# Reading the interface of a minibinder against a TrmB domain protein

The target was a transcription regulator TrmB N-terminal domain-containing protein. Its binding site consisted mainly of two loops, one largely polar and the other mixing acidic and hydrophobic side chains.

Target sequence: MSDNQQTLENLLVDEQEISEEILHDLLNNYIRIGKQSGDLIPQDGFHELTAKQKAVIVLLSQRARQELDMVETEWLSPTEISEQSGVKKGTIYPTVRELNNGGLVEDDDGSYRIPSHSINQAREYIDGGEDDE

Starting binder, a helical design of 68 residues: MSPAARAFLALVRRGDYFQARRQIYRYIKENFPGNKRAQEALYKAMRAIRNPERFLAVVRLVEEYEAQ

Structure prediction before any mutation:
């Protein structure tokens, strides 16, 4: 007679490990991070993304860099998102507002981030992931 | 040269730039709490690193702020 509690314990996960795995999978085809500068180094796949997808990748990259202690903050202004993505500010401002209204990104005094609980949702914006409703 | 500065430069000398960046950022956060001017200047210097030689400038700046 199996112990259902032991089977249910297989549902437990380490949220940090899951977040890091999802970040890696989402970013691996699009960017690298320079060890010396900490800058994003776009891969070929990045240039084919839409403006919205580029903004999402930049915000995910900022989170990854912060978790690696390579930057001082996980928050980016629209100007910083524009500079790192190559997308014009005139497109970035409405893009991040749309992402905020949709619940993917948080706004704090004009800066934006993707919070930890939204990282898996970000997968749907990039490649559809292996999500199940 | 302080023990921290010596450790940072040892990492740079052996090519461990990821750990050098990571440990310097942690050091700035832990050793200058509430000193926003020092942190902002040091973070700006960290963002300007484009080659290994630039790490020396950051380490010197850390020592300068520690002496204050």
């Amino acid at each position: 007679m199996s112990d259902n509690q032991q089977t249910l314990e297989n549902l437990l996960v380490d949220e940090q490990e899951i977040s890091e795995e999802i970040l890696h999978d989402l970013l691996n085809n699009y960017i690298r991070i320079g060890k010396q500068s900490g800058d994003l180094i776009p891969q070929d796949g990045f240039h084919e993304l839409t403006a919205k997808q580029k903004a999402v990748i930049v915000l995910l990259s900022q989170r990854a860099r912060q978790e690696l202690d390579m930057v001082e903050t996980e928050w980016l202004s629209p100007t910083e998102i524009s500079e790192q993505s190559g997308v014009k500010k005139g497109t970035i401002y409405p893009t991040v507002r749309e992402l905020n209204n949709g619940g993917l990104v948080e706004d704090d005094d004009g800066s934006y981030r993707i919070p930890s609980h939204s990282i898996n949702q970000a997968r749907e914006y990039i490649d559809g992931g292996e999500d199940d409703e | 040269m302080s023990p921290a500065a010596r450790a940072f430069l040892a990492l740079v000398r052996r090519g461990d730039y990821f750990q050098a960046r990571r440990q310097i950022y942690r050091y700035i956060k832990e050793n200058f709490p509430g000193n926003k001017r020092a942190q902002e200047a040091l973070y700006k210097a960290m963002r300007a690193i484009r080659n290994p030689e630039r790490f020396l400038a950051v380490v010197r700046l850390v020592e300068e702020y520690e002496a204050q």

All structures and outcomes here were computed rather than measured, with each effect judged by comparing predicted interfaces.

On the target, the polar stretch ran from K35 to D39 and the mixed stretch from L68 to E72. The binder's helix 2 reached both, with further contacts from helix 3, the loop after it and the start of helix 4. Each mutant was made by editing the parent, meaning the best binder so far, and its edits were carried forward only if it outranked that parent.

## Helix 2 and the flanking contacts

The first mutant combined R22I and R50T. R22, in helix 2, had formed a salt bridge with target D69, and R50, in the loop, another with target D39. Predicted binding was severely impaired. The model could not place the binder reliably, plausibly because neither new side chain could pair with an acid.

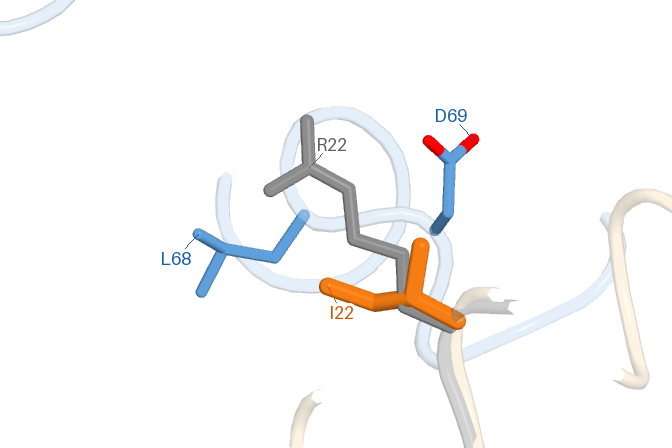
R22I laid onto the parent's pose, with the old side chain in gray, the new one in orange and target L68 and D69 in blue. Here and below, any dashes link polar atoms that lie close in one sampled model; the discussion ignores those that don't recur across predictions.

R21K was paired with I49H. R21 had reached from helix 2 to hydrogen-bond with the backbone of target Q36, S37 and M70, while loop residue I49 only grazed Q36 and S37. Benchmarked against the parent, this mutant ranked far lower for predicted binding and had no dependable pose. Lysine kept the charge but lacked arginine's flat guanidinium group, whose spread of hydrogen-bond donors may have mattered, although the histidine could also have contributed.

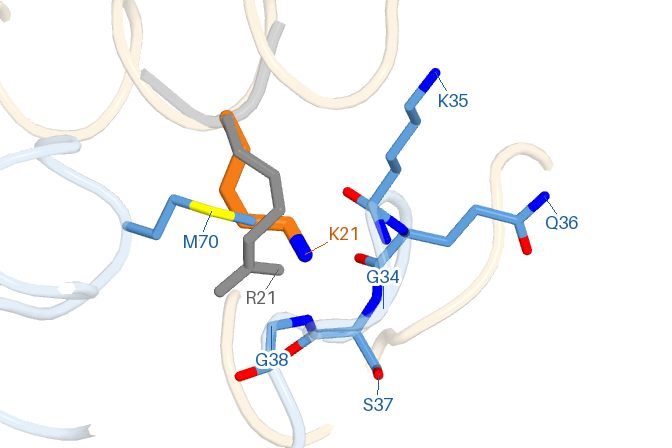
R21K superimposed on the parent's pose, with target G34 through G38 and M70.

R26V replaced a helix 2 arginine that had rested against target D69 in a salt bridge. The model suggested that this edit greatly hindered recognition of the target, and no trustworthy complex emerged. A short, neutral valine could not maintain the ion pair, and its branching may also have suited the helix poorly.

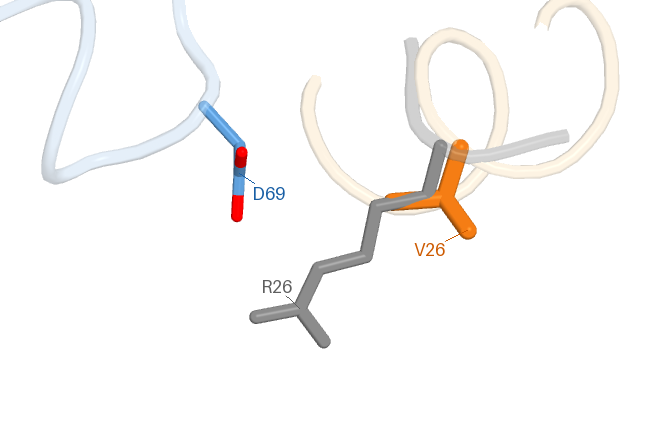
R26V laid onto the parent's pose, beside target D69.

Y17P and P52E changed a helix 2 tyrosine lying against target K35 and Q36 and a helix 4 proline touching Q36. Introduced into the parent, they produced a large loss in predicted binding. The new contacts were unresolved. Adding a proline to one helix and removing one from another may have disturbed the shape of either.

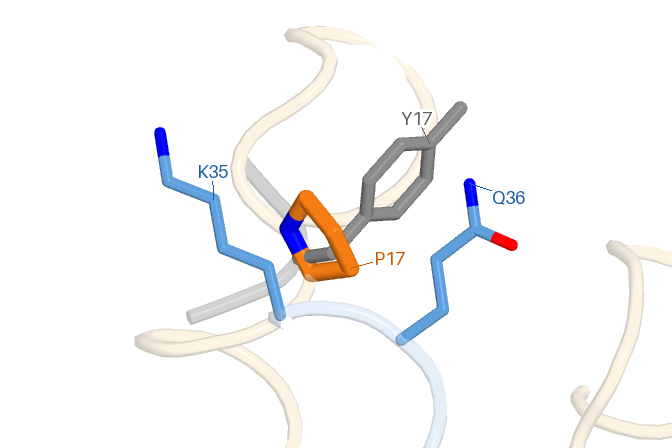
Y17P overlaid on the parent's pose, with target K35 and Q36.

F18Y added a hydroxyl to a helix 2 ring nestled among target K35, L68 and M70. Modelled binding under this edit was badly impaired, and the binder's placement became uncertain. A likely reason was that these mostly hydrophobic surroundings offered the hydroxyl too little room or no hydrogen-bond partner.

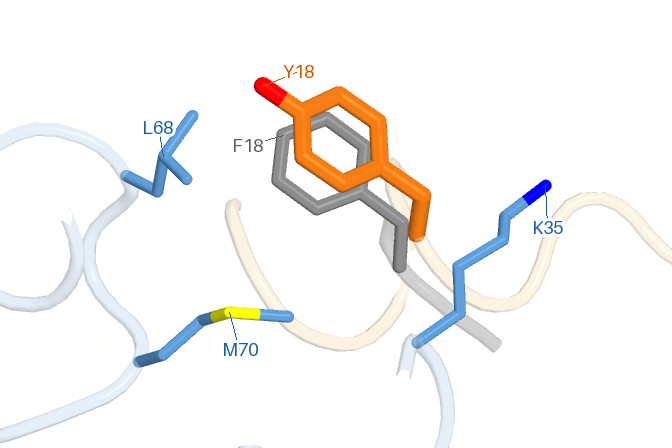
F18Y with target K35, L68 and M70.

Y25R was combined with P52E. In helix 2, Y25 had lain across target D69, M70, V71 and E72, while P52 had met target Q36. Against the parent, the mutant ranked far lower for predicted binding, with no reliable pose. Losing the broad aromatic surface was a plausible cause, though this pair could not separate the two edits.

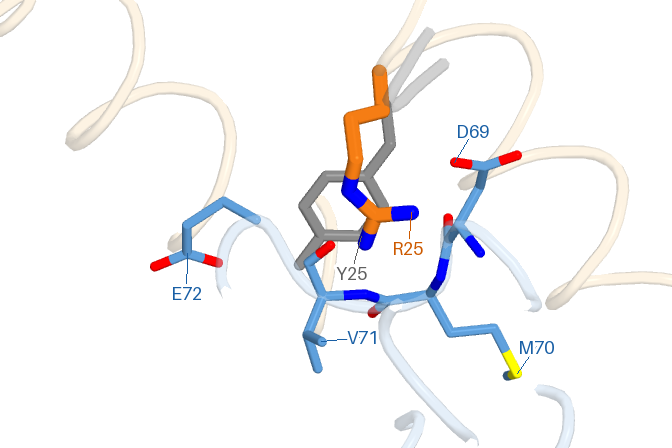
Y25R laid onto the parent's pose, with target D69 through E72.

Y17L and R50I put aliphatic side chains in place of the ring beside target K35 and Q36 and the arginine paired with target D39. The model suggested that they strongly hindered recognition, and it settled on no clear arrangement. Hydrophobic bulk apparently could not substitute for the ring, the charge or both.

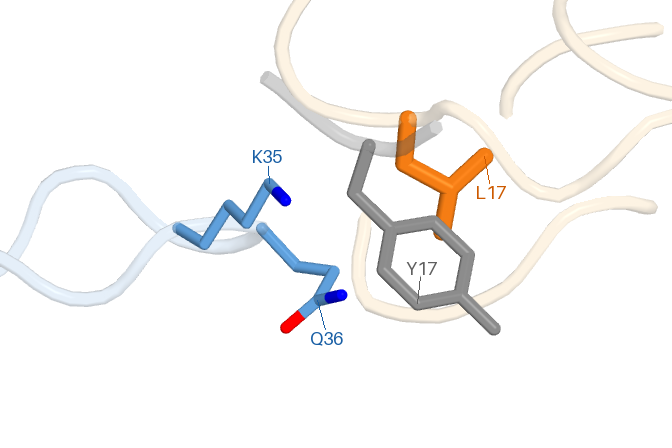
Y17L beside target K35 and Q36.

## The loop after helix 3 and its surroundings

R50T alone removed the salt bridge to target D39. In the parent, it produced a loss in predicted binding and left the pose uncertain, which suggested that the ion pair was useful. The loss was smaller than with R22I and R50T together, so R22I had probably done harm of its own.

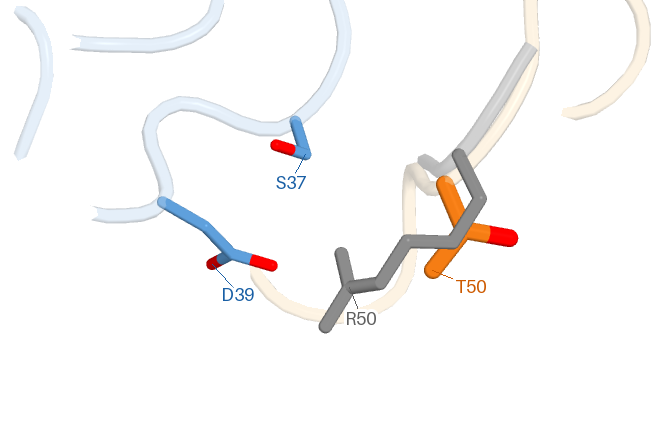
R50T with target S37 and D39.

I49V shortened the loop residue that grazed target Q36 and S37, while V59I enlarged a helix 4 residue with no lasting target contact. Predicted binding improved, and this mutant became the parent. V49 still only grazed the same residues, and I59 stayed out of the interface. Binder R21 now leaned on target M70 instead of hydrogen-bonding to its backbone, Y17 lost touch with target K35, and P52 with target Q36. These shifts did not clearly explain the gain, which may have come from the binder's internal packing.

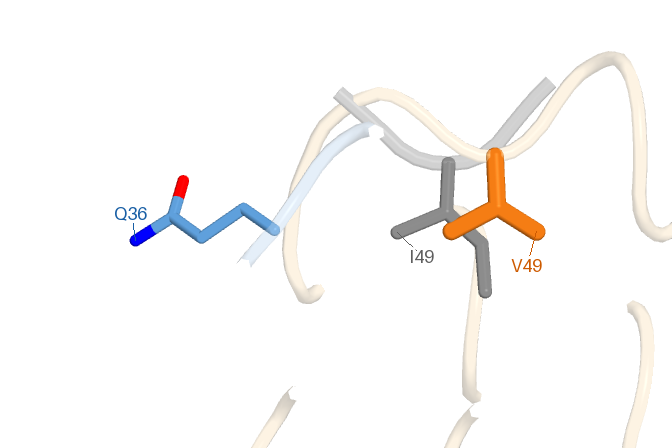
I49V near target Q36.

Y17D and R21I came next. In the new parent, Y17 touched target Q36, while R21 hydrogen-bonded to the backbone of target Q36 and S37 and lay against S37, G38 and M70. The mutant ranked far below its parent for predicted binding and could not be positioned with confidence. Isoleucine offered no side-chain hydrogen bonds, and aspartate put negative charge near an acidic target, so either could have been responsible.

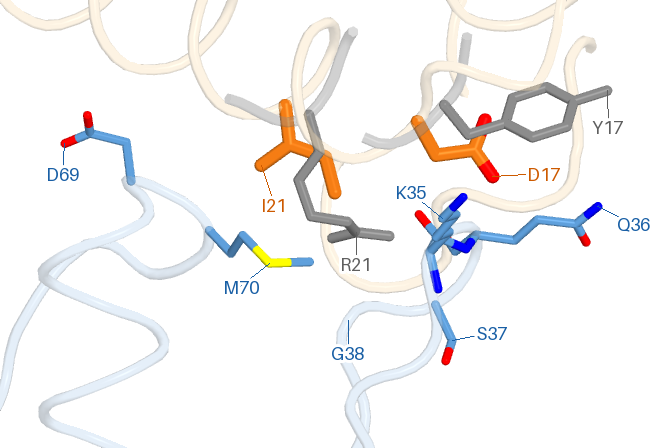
R21I and Y17D laid onto the parent's pose, with target K35 through G38, D69 and M70.

Y43N and V49N replaced a helix 3 ring resting on target E72 and the valine skimming target Q36 and S37. The model suggested much poorer recognition and gave no dependable complex. Asparagine may have been too small to cover E72, or may have unsettled the binder's loop.

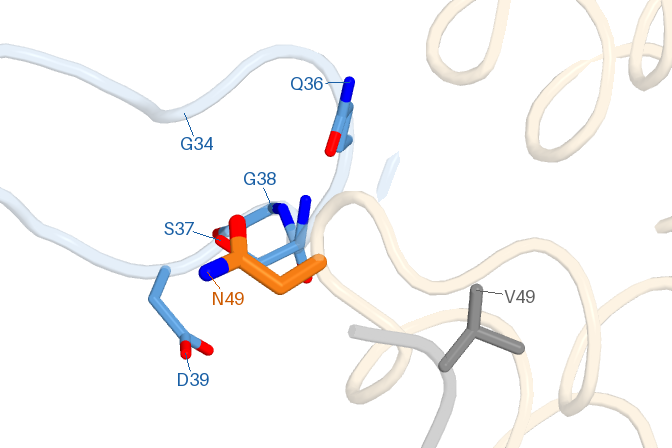
V49N superimposed on the parent's pose, with target G34 and Q36 through D39.

V49T and N51T altered loop residues at the fringe of the site, V49 near target Q36 and S37 and N51 near Q36. Together they produced a gain in predicted binding, and both were carried forward. T49 kept its glancing contacts, T51 had no persistent partner on the target, and binder R21 no longer pressed against target S37, though it kept the backbone hydrogen bond. No new contact accounted for the gain, but the threonines may have favored a suitable loop shape.

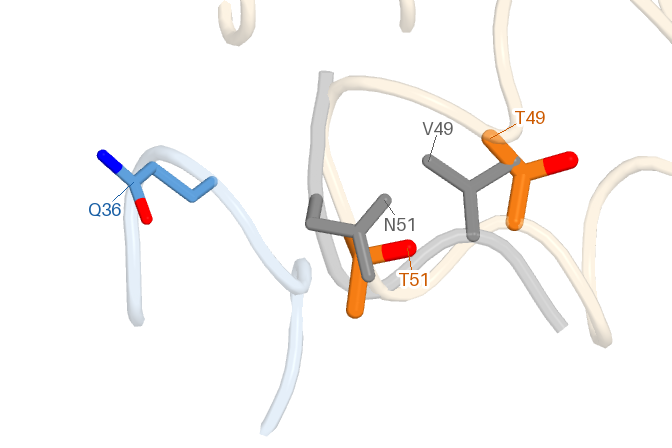
V49T and N51T near target Q36.

## The binding faces of helices 2 and 3

Y25R, now on its own, replaced the ring spanning target D69 through E72. Predicted binding was sharply impaired, with no credible pose. Despite the nearby acids, positive charge seemed a poor exchange for a flat surface against target M70 and V71.

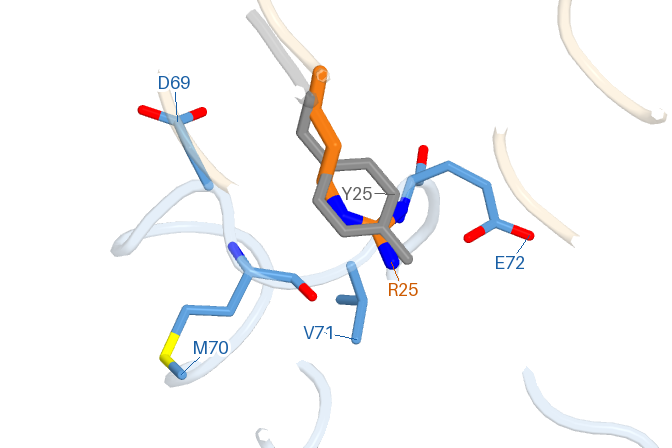
Y25R overlaid on the parent's pose, with target D69, M70, V71 and E72.

R21Q was paired with R47E. R21 had held the backbone of target Q36 and S37 and touched G38 and M70, while R47, in helix 3, had formed a salt bridge with target E72. Compared with the parent, the mutant ranked far lower for predicted binding, and its contacts could not be assigned. Glutamine's shorter, neutral side chain and repulsion between the new glutamate and E72 were both plausible causes.

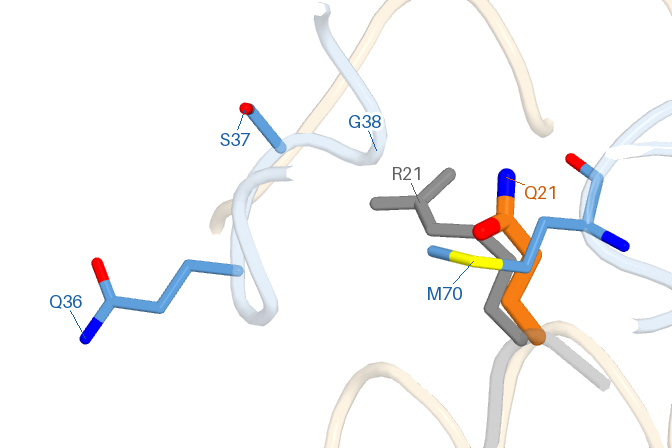
R21Q laid onto the parent's pose, with target Q36, S37, G38 and M70.

Y43R exchanged the tyrosine against target E72 for arginine. The model suggested that this greatly hindered recognition, leaving the binder without a well-defined position. As at binder position 25, the ring's shape was probably worth more than a possible salt bridge.

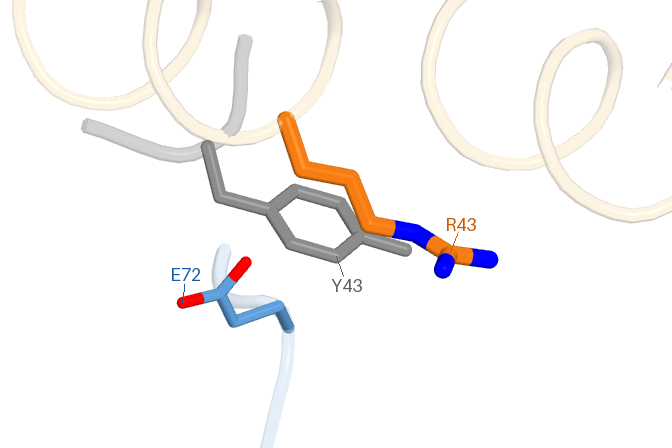
Y43R beside target E72.

## Helix 4 and the neighboring interface

Y17K and F55H changed the tyrosine resting on target Q36 and a helix 4 phenylalanine that only brushed it. Computed binding was heavily impaired, and no convincing pose remained. Lysine may have replaced the ring poorly, or histidine may have weakened the binder's hydrophobic packing.

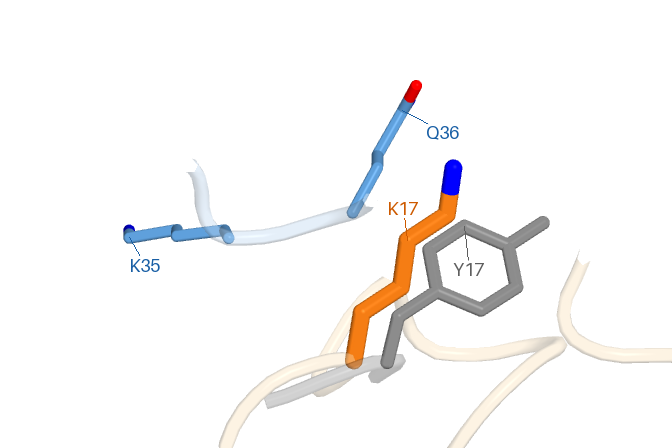
Y17K superimposed on the parent's pose, with target K35 and Q36.

Y25R was then combined with L56R, changing the ring over target D69 through E72 and a helix 4 leucine outside the interface. This mutant ranked far below the parent for predicted binding, with its placement in doubt. Y25R alone had been enough for a large loss, so little could be inferred about L56R.

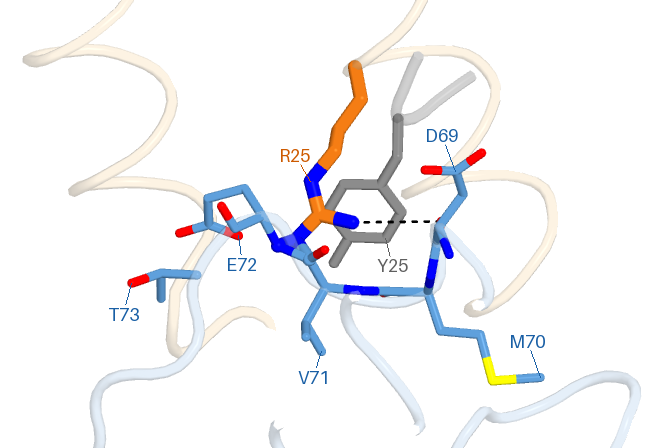
Y25R with target D69 through T73.

R21K and R50E changed the arginine bonded to the backbone of target Q36 and S37 and the one paired with target D39. The model suggested far weaker recognition and yielded no reliable contacts. Lysine probably could not reproduce arginine's hydrogen bonds, and glutamate may have repelled D39.

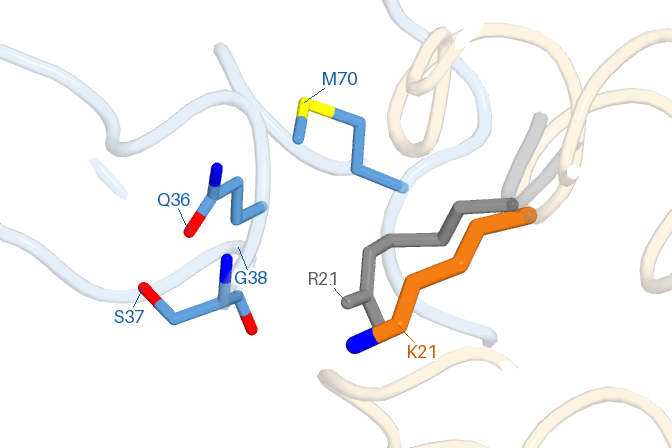
R21K laid onto the parent's pose, with target Q36 through G38 and M70.

R54H replaced a helix 4 arginine that had made no sustained contact with the target. Introduced into the parent, it produced a gain in predicted binding and was kept. H54 also stayed clear of the target, but binder R50 gained a backbone hydrogen bond to target Q36 and a contact with S37. The benefit therefore seemed indirect, perhaps from the nearby loop settling closer to the site.

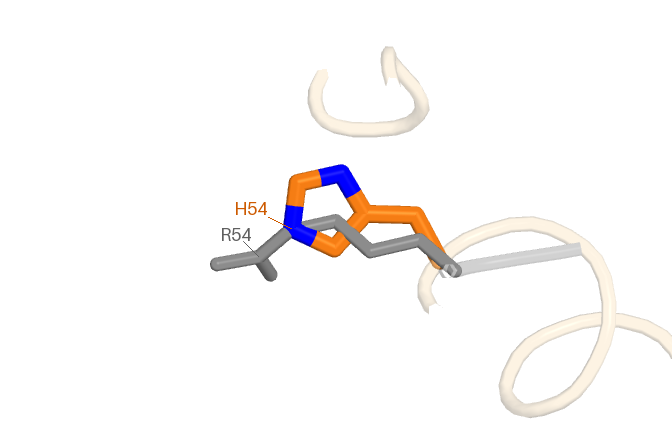
R54H, with no target residue near enough to be drawn.

## The interface as a whole

The best design differed from the start by I49T, N51T, R54H and V59I. It ranked far higher for predicted binding, and its interface was modelled with confidence.

Final binder sequence: MSPAARAFLALVRRGDYFQARRQIYRYIKENFPGNKRAQEALYKAMRATRTPEHFLAVIRLVEEYEAQ

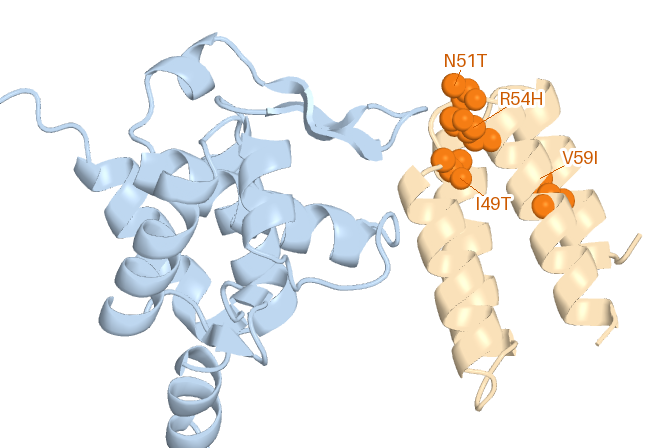
The whole final complex, with the target in pale blue, the binder in pale orange and side chains that differ from the start as orange spheres.

The predictions favored a binder whose interface was carried by arginines and aromatic rings. R21 hydrogen-bonded to the backbone of target Q36 and S37, and R22 lay against target D69. R26, R47 and R50 formed salt bridges with target D69, E72 and D39, respectively. Among the rings, Y17 covered target Q36, Y25 spanned target D69 through E72, and Y43 rested on E72. F18 sat against target L68 and M70 while its backbone bonded to that of K35. Single edits supported keeping binder F18, Y25, R26, Y43 and R50, whereas the evidence for Y17, R21, R22 and R47 came only from paired edits.

The predictions argued against removing or reversing those positive charges, adding a hydroxyl to F18, or trading a ring for arginine simply because an acid lay nearby. They favored preserving that face and tuning its surroundings, with threonines at binder positions 49 and 51, histidine at 54 and isoleucine at 59, although only the histidine's benefit was isolated.